The starting design is an antibody Fv modelled against Protein AIM7 from Saccharomycetales. Every structure here is computed, and every statement about binding is drawn from those models rather than from measurement.

Target: MSNLYKIGTETRNKIKKFRTSTARTDSIKALSIKIEPKPSYEIIVDEDEQEELDEIEDLSELAEILPDNSPRFVLTAYPTTTKDGFKQTPLVLVYWKPMTVVSQEWKMLYAGALEMIREECGTFKLIEVSSGLEDDSDVEELREQLENC

Starting design: VH: DVQLQESGPSLVKPSQTLSLTCSVTGDSIKFNAWSWIRKFPGNRLEYMGYVYNKEFINYNPSLKSRISITRDTSKNQYYLDLNSVTTEDTATYYCANFYLDYWGQGTLVTVSA VL: DIVLTQSPATLSVTPGNSVSLSCRASQSVDKDLHWYQQKSHESPRLLIKFASELYSGIPSRFSGSGSGTDFTLSINSVETEDFGMYFCQQRDLLSNTFGGGTKLEIK

This is the structural model for those sequences.
Amino acid sequence: MSNLYKIGTETRNKIKKFRTSTARTDSIKALSIKIEPKPSYEIIVDEDEQEELDEIEDLSELAEILPDNSPRFVLTAYPTTTKDGFKQTPLVLVYWKPMTVVSQEWKMLYAGALEMIREECGTFKLIEVSSGLEDDSDVEELREQLENC
Amino acid sequence: DVQLQESGPSLVKPSQTLSLTCSVTGDSIKFNAWSWIRKFPGNRLEYMGYVYNKEFINYNPSLKSRISITRDTSKNQYYLDLNSVTTEDTATYYCANFYLDYWGQGTLVTVSA
Amino acid sequence: DIVLTQSPATLSVTPGNSVSLSCRASQSVDKDLHWYQQKSHESPRLLIKFASELYSGIPSRFSGSGSGTDFTLSINSVETEDFGMYFCQQRDLLSNTFGGGTKLEIK
Repeated sequence: MSNLYKIGTETRNKIKKFRTSTARTDSIKALSIKIEPKPSYEIIVDEDEQEELDEIEDLSELAEILPDNSPRFVLTAYPTTTKDGFKQTPLVLVYWKPMTVVSQEWKMLYAGALEMIREECGTFKLIEVSSGLEDDSDVEELREQLENC
Repeated sequence: DVQLQESGPSLVKPSQTLSLTCSVTGDSIKFNAWSWIRKFPGNRLEYMGYVYNKEFINYNPSLKSRISITRDTSKNQYYLDLNSVTTEDTATYYCANFYLDYWGQGTLVTVSA
Repeated sequence: DIVLTQSPATLSVTPGNSVSLSCRASQSVDKDLHWYQQKSHESPRLLIKFASELYSGIPSRFSGSGSGTDFTLSINSVETEDFGMYFCQQRDLLSNTFGGGTKLEIK
């Protein structure tokens, strides 16, 4: 029987590798996951975006790299320090869906896949980003949400 | 060995709601989209709509004001509700997966006073 | 929305002969066009997916071709079990339609 979405072993392995390799990172790390268009609707890591994401140092750079006309699931490892001075690196799913995404098809596909991606990534903290991170206040809001994990 | 089976009344009075159940065995409905289709007398097929979850549904525009397709993953079932039926809704109703490669046997529903 | 026009409405054929059934879309559906068979008292059966991909378990005498707006289902050497209704179907997340069907009957 044909399923709506496909997620292959390669993608599952990239997610697993990201989780283990970023557990103690000192800098922000992000993994960009997208859904391919029909006919496959395959869930994959965006390798072109990933080359740029591997070099980011700040949250504001996400807006420069992520598309304004398509959503993304961005698995994010964000180093933070607790009030007690303990360092931690929570793993958070950032659901990128800026208001500039107008395709109903993309909106439906990503909304439908969200639960499956959360289970595959093994994270239950979800932050939705609809602003496109265009203003400094948008970036600061995201930073506060990530730090309060 | 996925199987789909429609169930519900075979006779519905005009103006009432037609309610059908599709029971799926052999696989979970949770991460797939599931369809309803009907065949009218005269052998015309009409795609009615599908459900994946509450945020991922699509309905035939001609039915949009009257149709609701829902699911219950704990029972592994999904449902059709068609409001305000008329005799023109008399048809054989089928459940199927999104890609329409697996179908139920179909159930004839007659709308008659 | 997208209208699928099937022709002919009825096709009479002697078993052993070959036939072609036409489906025309009112706008391009690329290759997202699928073919179904429905015999009396049976559920529809998928024959061809994505214009030309033979579905698992379907005899090789069935084949499909086309892209865009013009599509053809071909049956090479029709067998007696092939008589019945044939439907084309286009599928998209926001649009799903069937053609009106072609009845294949014994001549």

Numbering runs sequentially along each chain. The heavy chain wraps the target's N-terminus, M1 to Y5, and rests on a helix spanning target Q104 to E119. The light chain meets one end of that helix and the target loop carrying K38, P39 and Y41. Each step modifies the reference, the best design so far.

Problem: What do heavy-chain D27S, F56E and Y99F do together?

Solution: Predicted binding is much weaker, and the variant has no reliable pose. Heavy-chain F56 lies against target L4, M108, L109 and G112, so a charge on this greasy patch is a plausible culprit, though the three mutations cannot be separated.

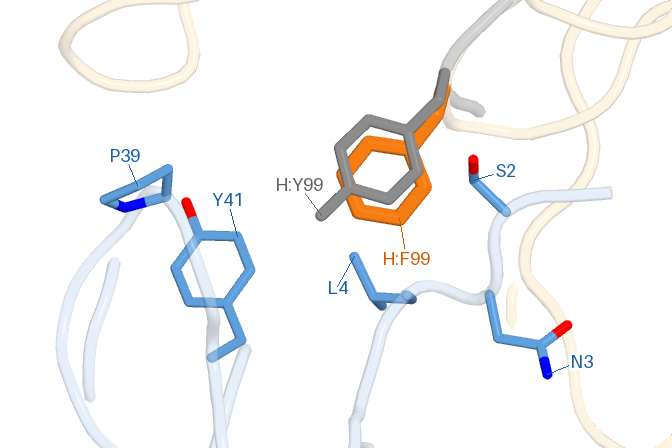
Heavy-chain Y99F near target S2, N3 and L4, overlaid on the earlier pose, with the old side chain gray, the new one orange and target residues blue. In every panel, a dashed line is a polar contact in that particular model; the text goes by what most predictions agree on, which may be fewer bonds.

Problem: How does light-chain L93Y, in CDR-L3, fare alone?

Solution: The variant is expected to be a much weaker binder. Leucine touches target Y41, E105 and L109, whereas tyrosine keeps only E105, and the salt bridge from light-chain D92 to target K38 disappears. The longer, hydroxyl-tipped ring probably fits poorly here.

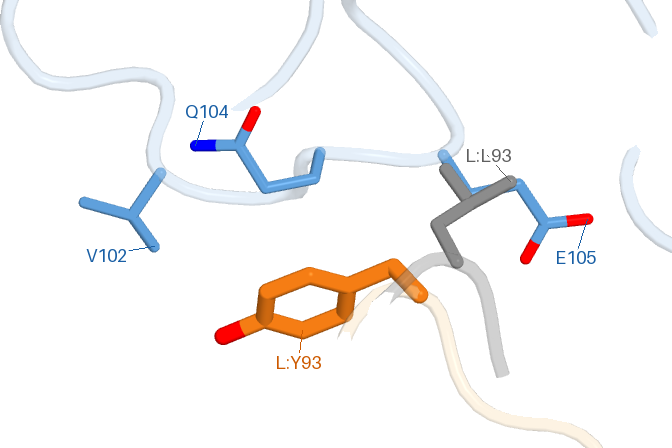
Light-chain L93Y with target V102, Q104 and E105, the old binder overlaid on the new pose.

Problem: What follows from heavy-chain A33T and N58Q with light-chain F50L?

Solution: Predicted binding is reduced. Heavy-chain Q58 reaches target M108 and T33 still only grazes target L4, but light-chain L50 lets go of target P39. Heavy-chain Y52 and D101 also lose hydrogen bonds to the target backbone. Together these losses may outweigh the gain.

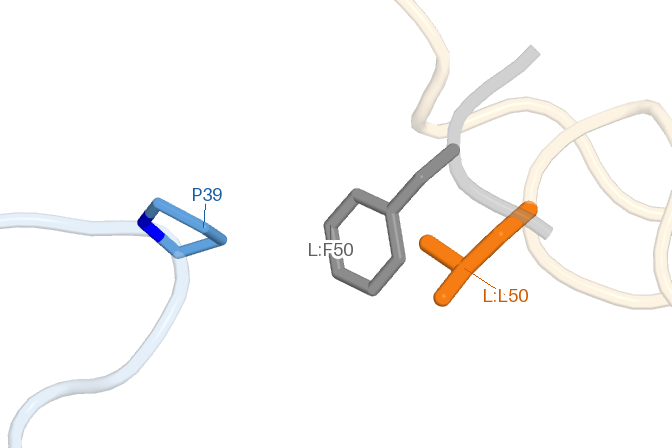
Light-chain F50L beside target P39.

Problem: Does heavy-chain I57V, in CDR-H2, matter?

Solution: Predicted binding is essentially unchanged. Either side chain only brushes target M108, so one methyl group probably counts for little.

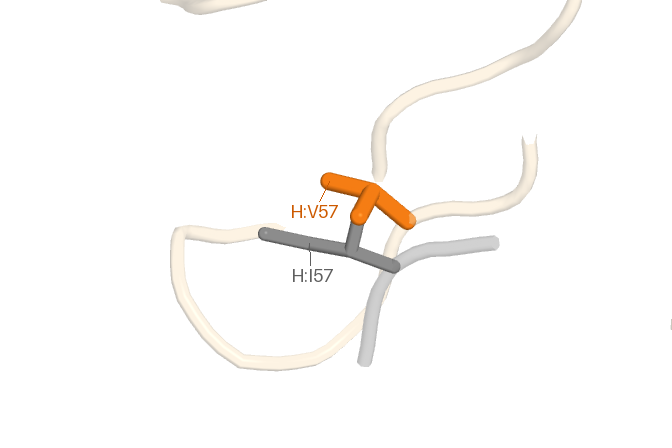
Heavy-chain I57V, with no target residue near enough to draw.

Problem: What about heavy-chain Y99M, in CDR-H3?

Solution: Predicted binding stays about level. Tyrosine lies along target S2, N3 and L4, while methionine retains only S2, suggesting that the ring is dispensable.

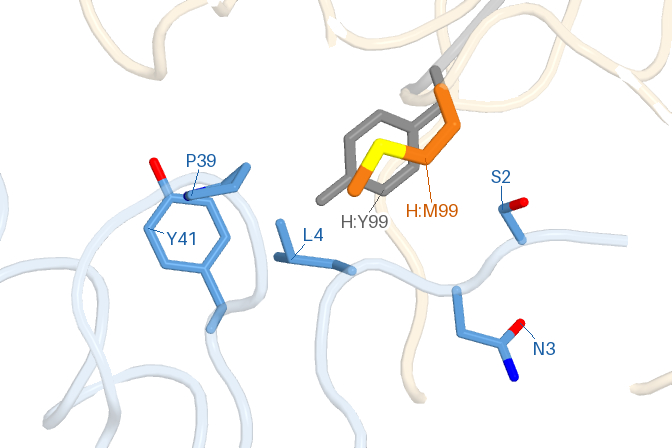
Heavy-chain Y99M near target S2, N3 and L4.

Problem: How do heavy-chain Y50F, Y52S and Y99P combine?

Solution: Predicted binding is far weaker. Heavy-chain S52 gives up the tyrosine's packing on target L4, Y5 and G112 and its hydrogen bond to the G112 backbone. Heavy-chain F50 remains peripheral, and P99 keeps only target S2. Since methionine does likewise without cost, the vacated space at 52 or proline's rigidity seems a likelier cause.

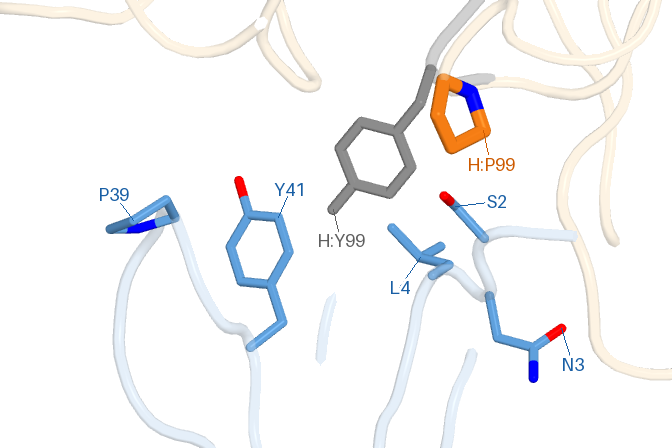
Heavy-chain Y99P near target S2, N3 and L4.

Problem: What happens with heavy-chain F56W, in CDR-H2?

Solution: Predicted binding hardly changes. Tryptophan covers the same target residues, L4, M108, L109 and G112, so its extra bulk apparently adds nothing.

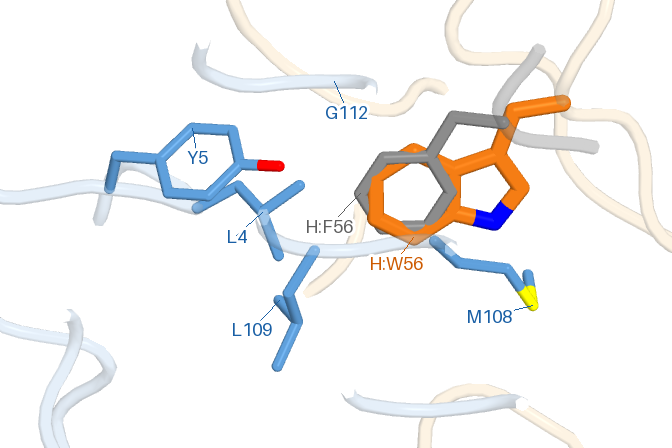
Heavy-chain F56W with target L4, M108, L109 and G112.

Problem: And with heavy-chain F56L?

Solution: Predicted binding is stronger, and this becomes the reference. Leucine touches only target M108 and G112, but its neighbours rearrange. Heavy-chain F31 leaves target M116, packs on N3 and forms a backbone-to-backbone hydrogen bond with L4, while heavy-chain N53 bonds to the target G112 backbone. Heavy-chain K30 loses its salt bridge to target E115. The smaller side chain may let both loops settle more favorably.

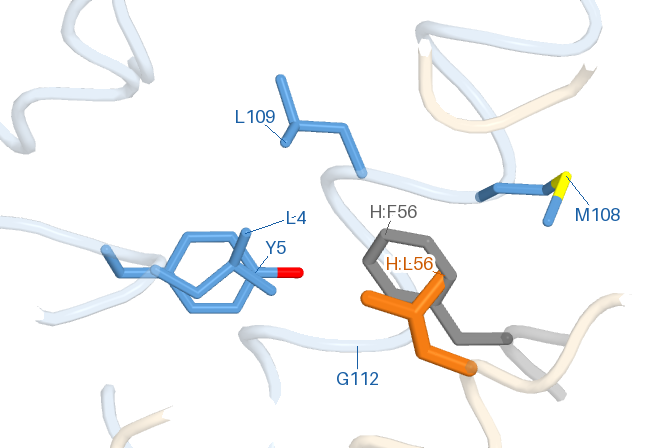
Heavy-chain F56L with target L4, M108, L109 and G112.

Problem: With L56 carried forward, what do heavy-chain K30R, Y52L and I57L bring?

Solution: Predicted binding is about the same, so the reference stands. Heavy-chain R30 forms salt bridges with target E115 and E119, L52 keeps target Y5 but loses L4, and L57 stays marginal. Heavy-chain F31 trades its backbone bond to target L4 for helix contacts. Gains and losses may cancel.

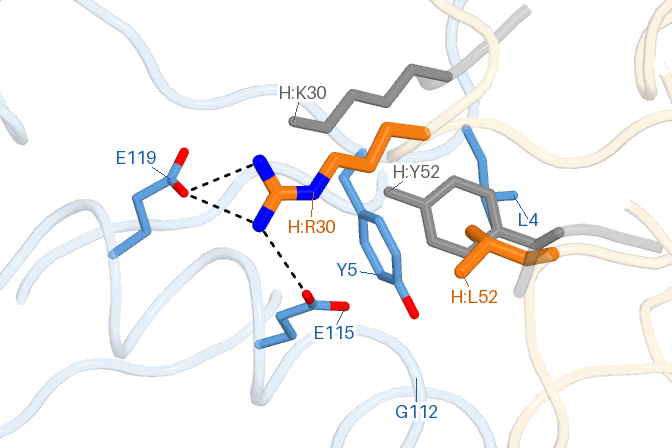
Heavy-chain Y52L and K30R with target L4, Y5, E115 and E119.

Problem: How do heavy-chain K30R, N32I and F98Y fare?

Solution: Predicted binding is improved, and all three mutations join the reference. Heavy-chain R30 pairs with target E119, which the lysine only grazed. Heavy-chain I32 exchanges asparagine's contacts with target N3 and L4 for hydrophobic packing on M1, and Y98 stays against target L4. Heavy-chain F31 also regains target M116. No single mutation can claim the credit.

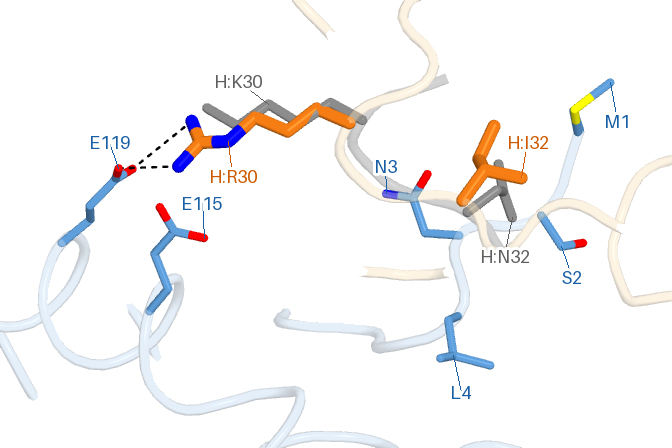
Heavy-chain N32I and K30R with target M1, N3, L4 and E119.

Problem: What comes of heavy-chain Y50Q and Y52F with light-chain L93R?

Solution: This is expected to be a far weaker binder. The pose changes: heavy-chain F52 moves from target L4 and Y5 to M108, A111 and G112, while heavy-chain Q50 and light-chain R93 find no lasting contact. Arginine may suit the leucine's largely hydrophobic niche poorly, despite target E105 nearby.

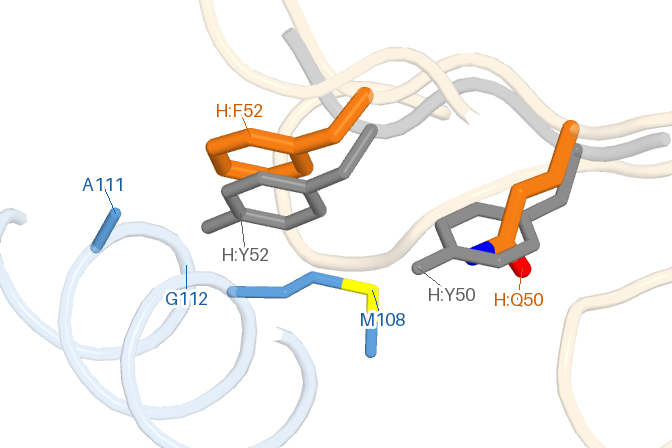
Heavy-chain Y52F and Y50Q with target M108, A111 and G112, the old binder overlaid on the new pose.

Problem: What about heavy-chain Y52M and L56I with light-chain R91E?

Solution: Predicted binding is greatly reduced. Heavy-chain M52 loses target L4, yet I56 adds target L4 and Y5, and light-chain E91 gains a salt bridge with target K38. These contacts do not explain the drop.

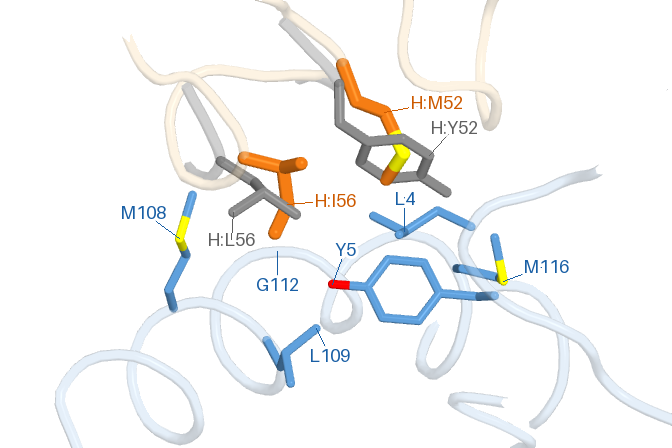
Heavy-chain L56I and Y52M with target L4, Y5, M108 and G112.

Problem: Where do heavy-chain I32H and Y52V with light-chain F50L lead?

Solution: Predicted binding is weaker. Heavy-chain H32 keeps target M1 and hydrogen-bonds to N3, and light-chain L50 holds target P39 this time. However, the short heavy-chain V52 scarcely reaches target L4 and Y5. Heavy-chain F31 loses its backbone bond to target L4, and light-chain D32 its salt bridge to target K38, any of which may contribute.

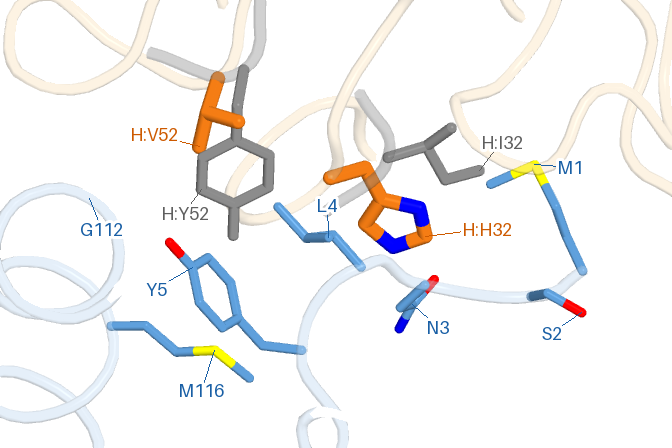
Heavy-chain I32H and Y52V with target M1, N3, L4 and Y5.

Problem: What do heavy-chain I32L and Y52L do alongside light-chain L93F?

Solution: Predicted binding is reduced. Light-chain F93 preserves the leucine's contacts, but heavy-chain L32 shifts from target M1 to N3, and heavy-chain L52, F31 and A33 all lose contacts with target L4. A looser hold on the N-terminus is a possible cause.

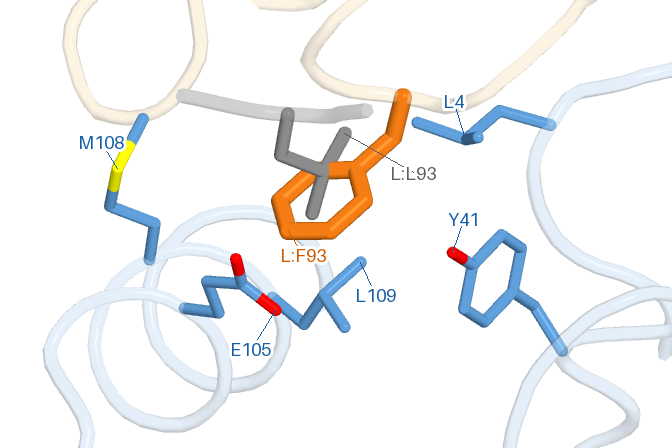
Light-chain L93F with target Y41, E105 and L109.

The best design carries heavy-chain K30R, N32I, F56L and F98Y. Its interface is confidently modelled, and its predicted binding is much stronger than the starting design's.

Final design: VH: DVQLQESGPSLVKPSQTLSLTCSVTGDSIRFIAWSWIRKFPGNRLEYMGYVYNKELINYNPSLKSRISITRDTSKNQYYLDLNSVTTEDTATYYCANYYLDYWGQGTLVTVSA VL: DIVLTQSPATLSVTPGNSVSLSCRASQSVDKDLHWYQQKSHESPRLLIKFASELYSGIPSRFSGSGSGTDFTLSINSVETEDFGMYFCQQRDLLSNTFGGGTKLEIK

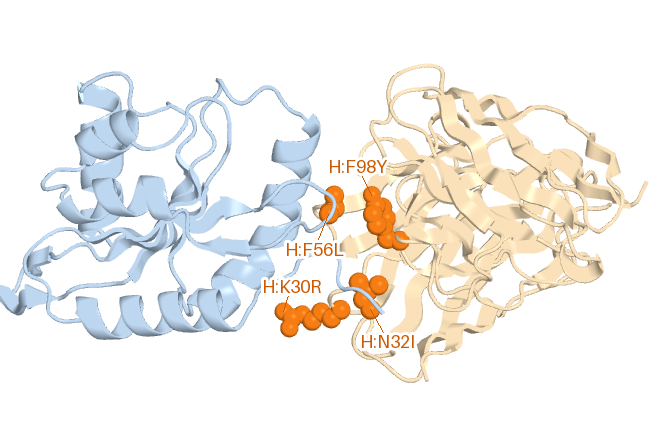
The final complex, target pale blue and binder pale orange, with side chains that differ from the start as orange spheres.

For this target, the predictions favor hydrophobic cover of its N-terminus: heavy-chain V2, I32, W34 and Y102 around M1, and heavy-chain Y52 and Y98 against L4, whose backbone pairs with heavy-chain F31. On the helix, they favor leucine over aromatic rings at heavy-chain 56, facing target M108 and G112, and leucine at light-chain 93, between target Y41, E105 and L109. Complementary charges line the edges, with heavy-chain R30 at target E119 and light-chain D32 at target K38. Heavy-chain 57 tolerates valine, and 99 tolerates methionine.

The clearest thing to avoid is tyrosine at light-chain 93. Charges at that position or heavy-chain 56, and small residues at heavy-chain 52, also look unfavorable, though they appear only in combinations. Extra contacts alone do not ensure stronger predicted binding.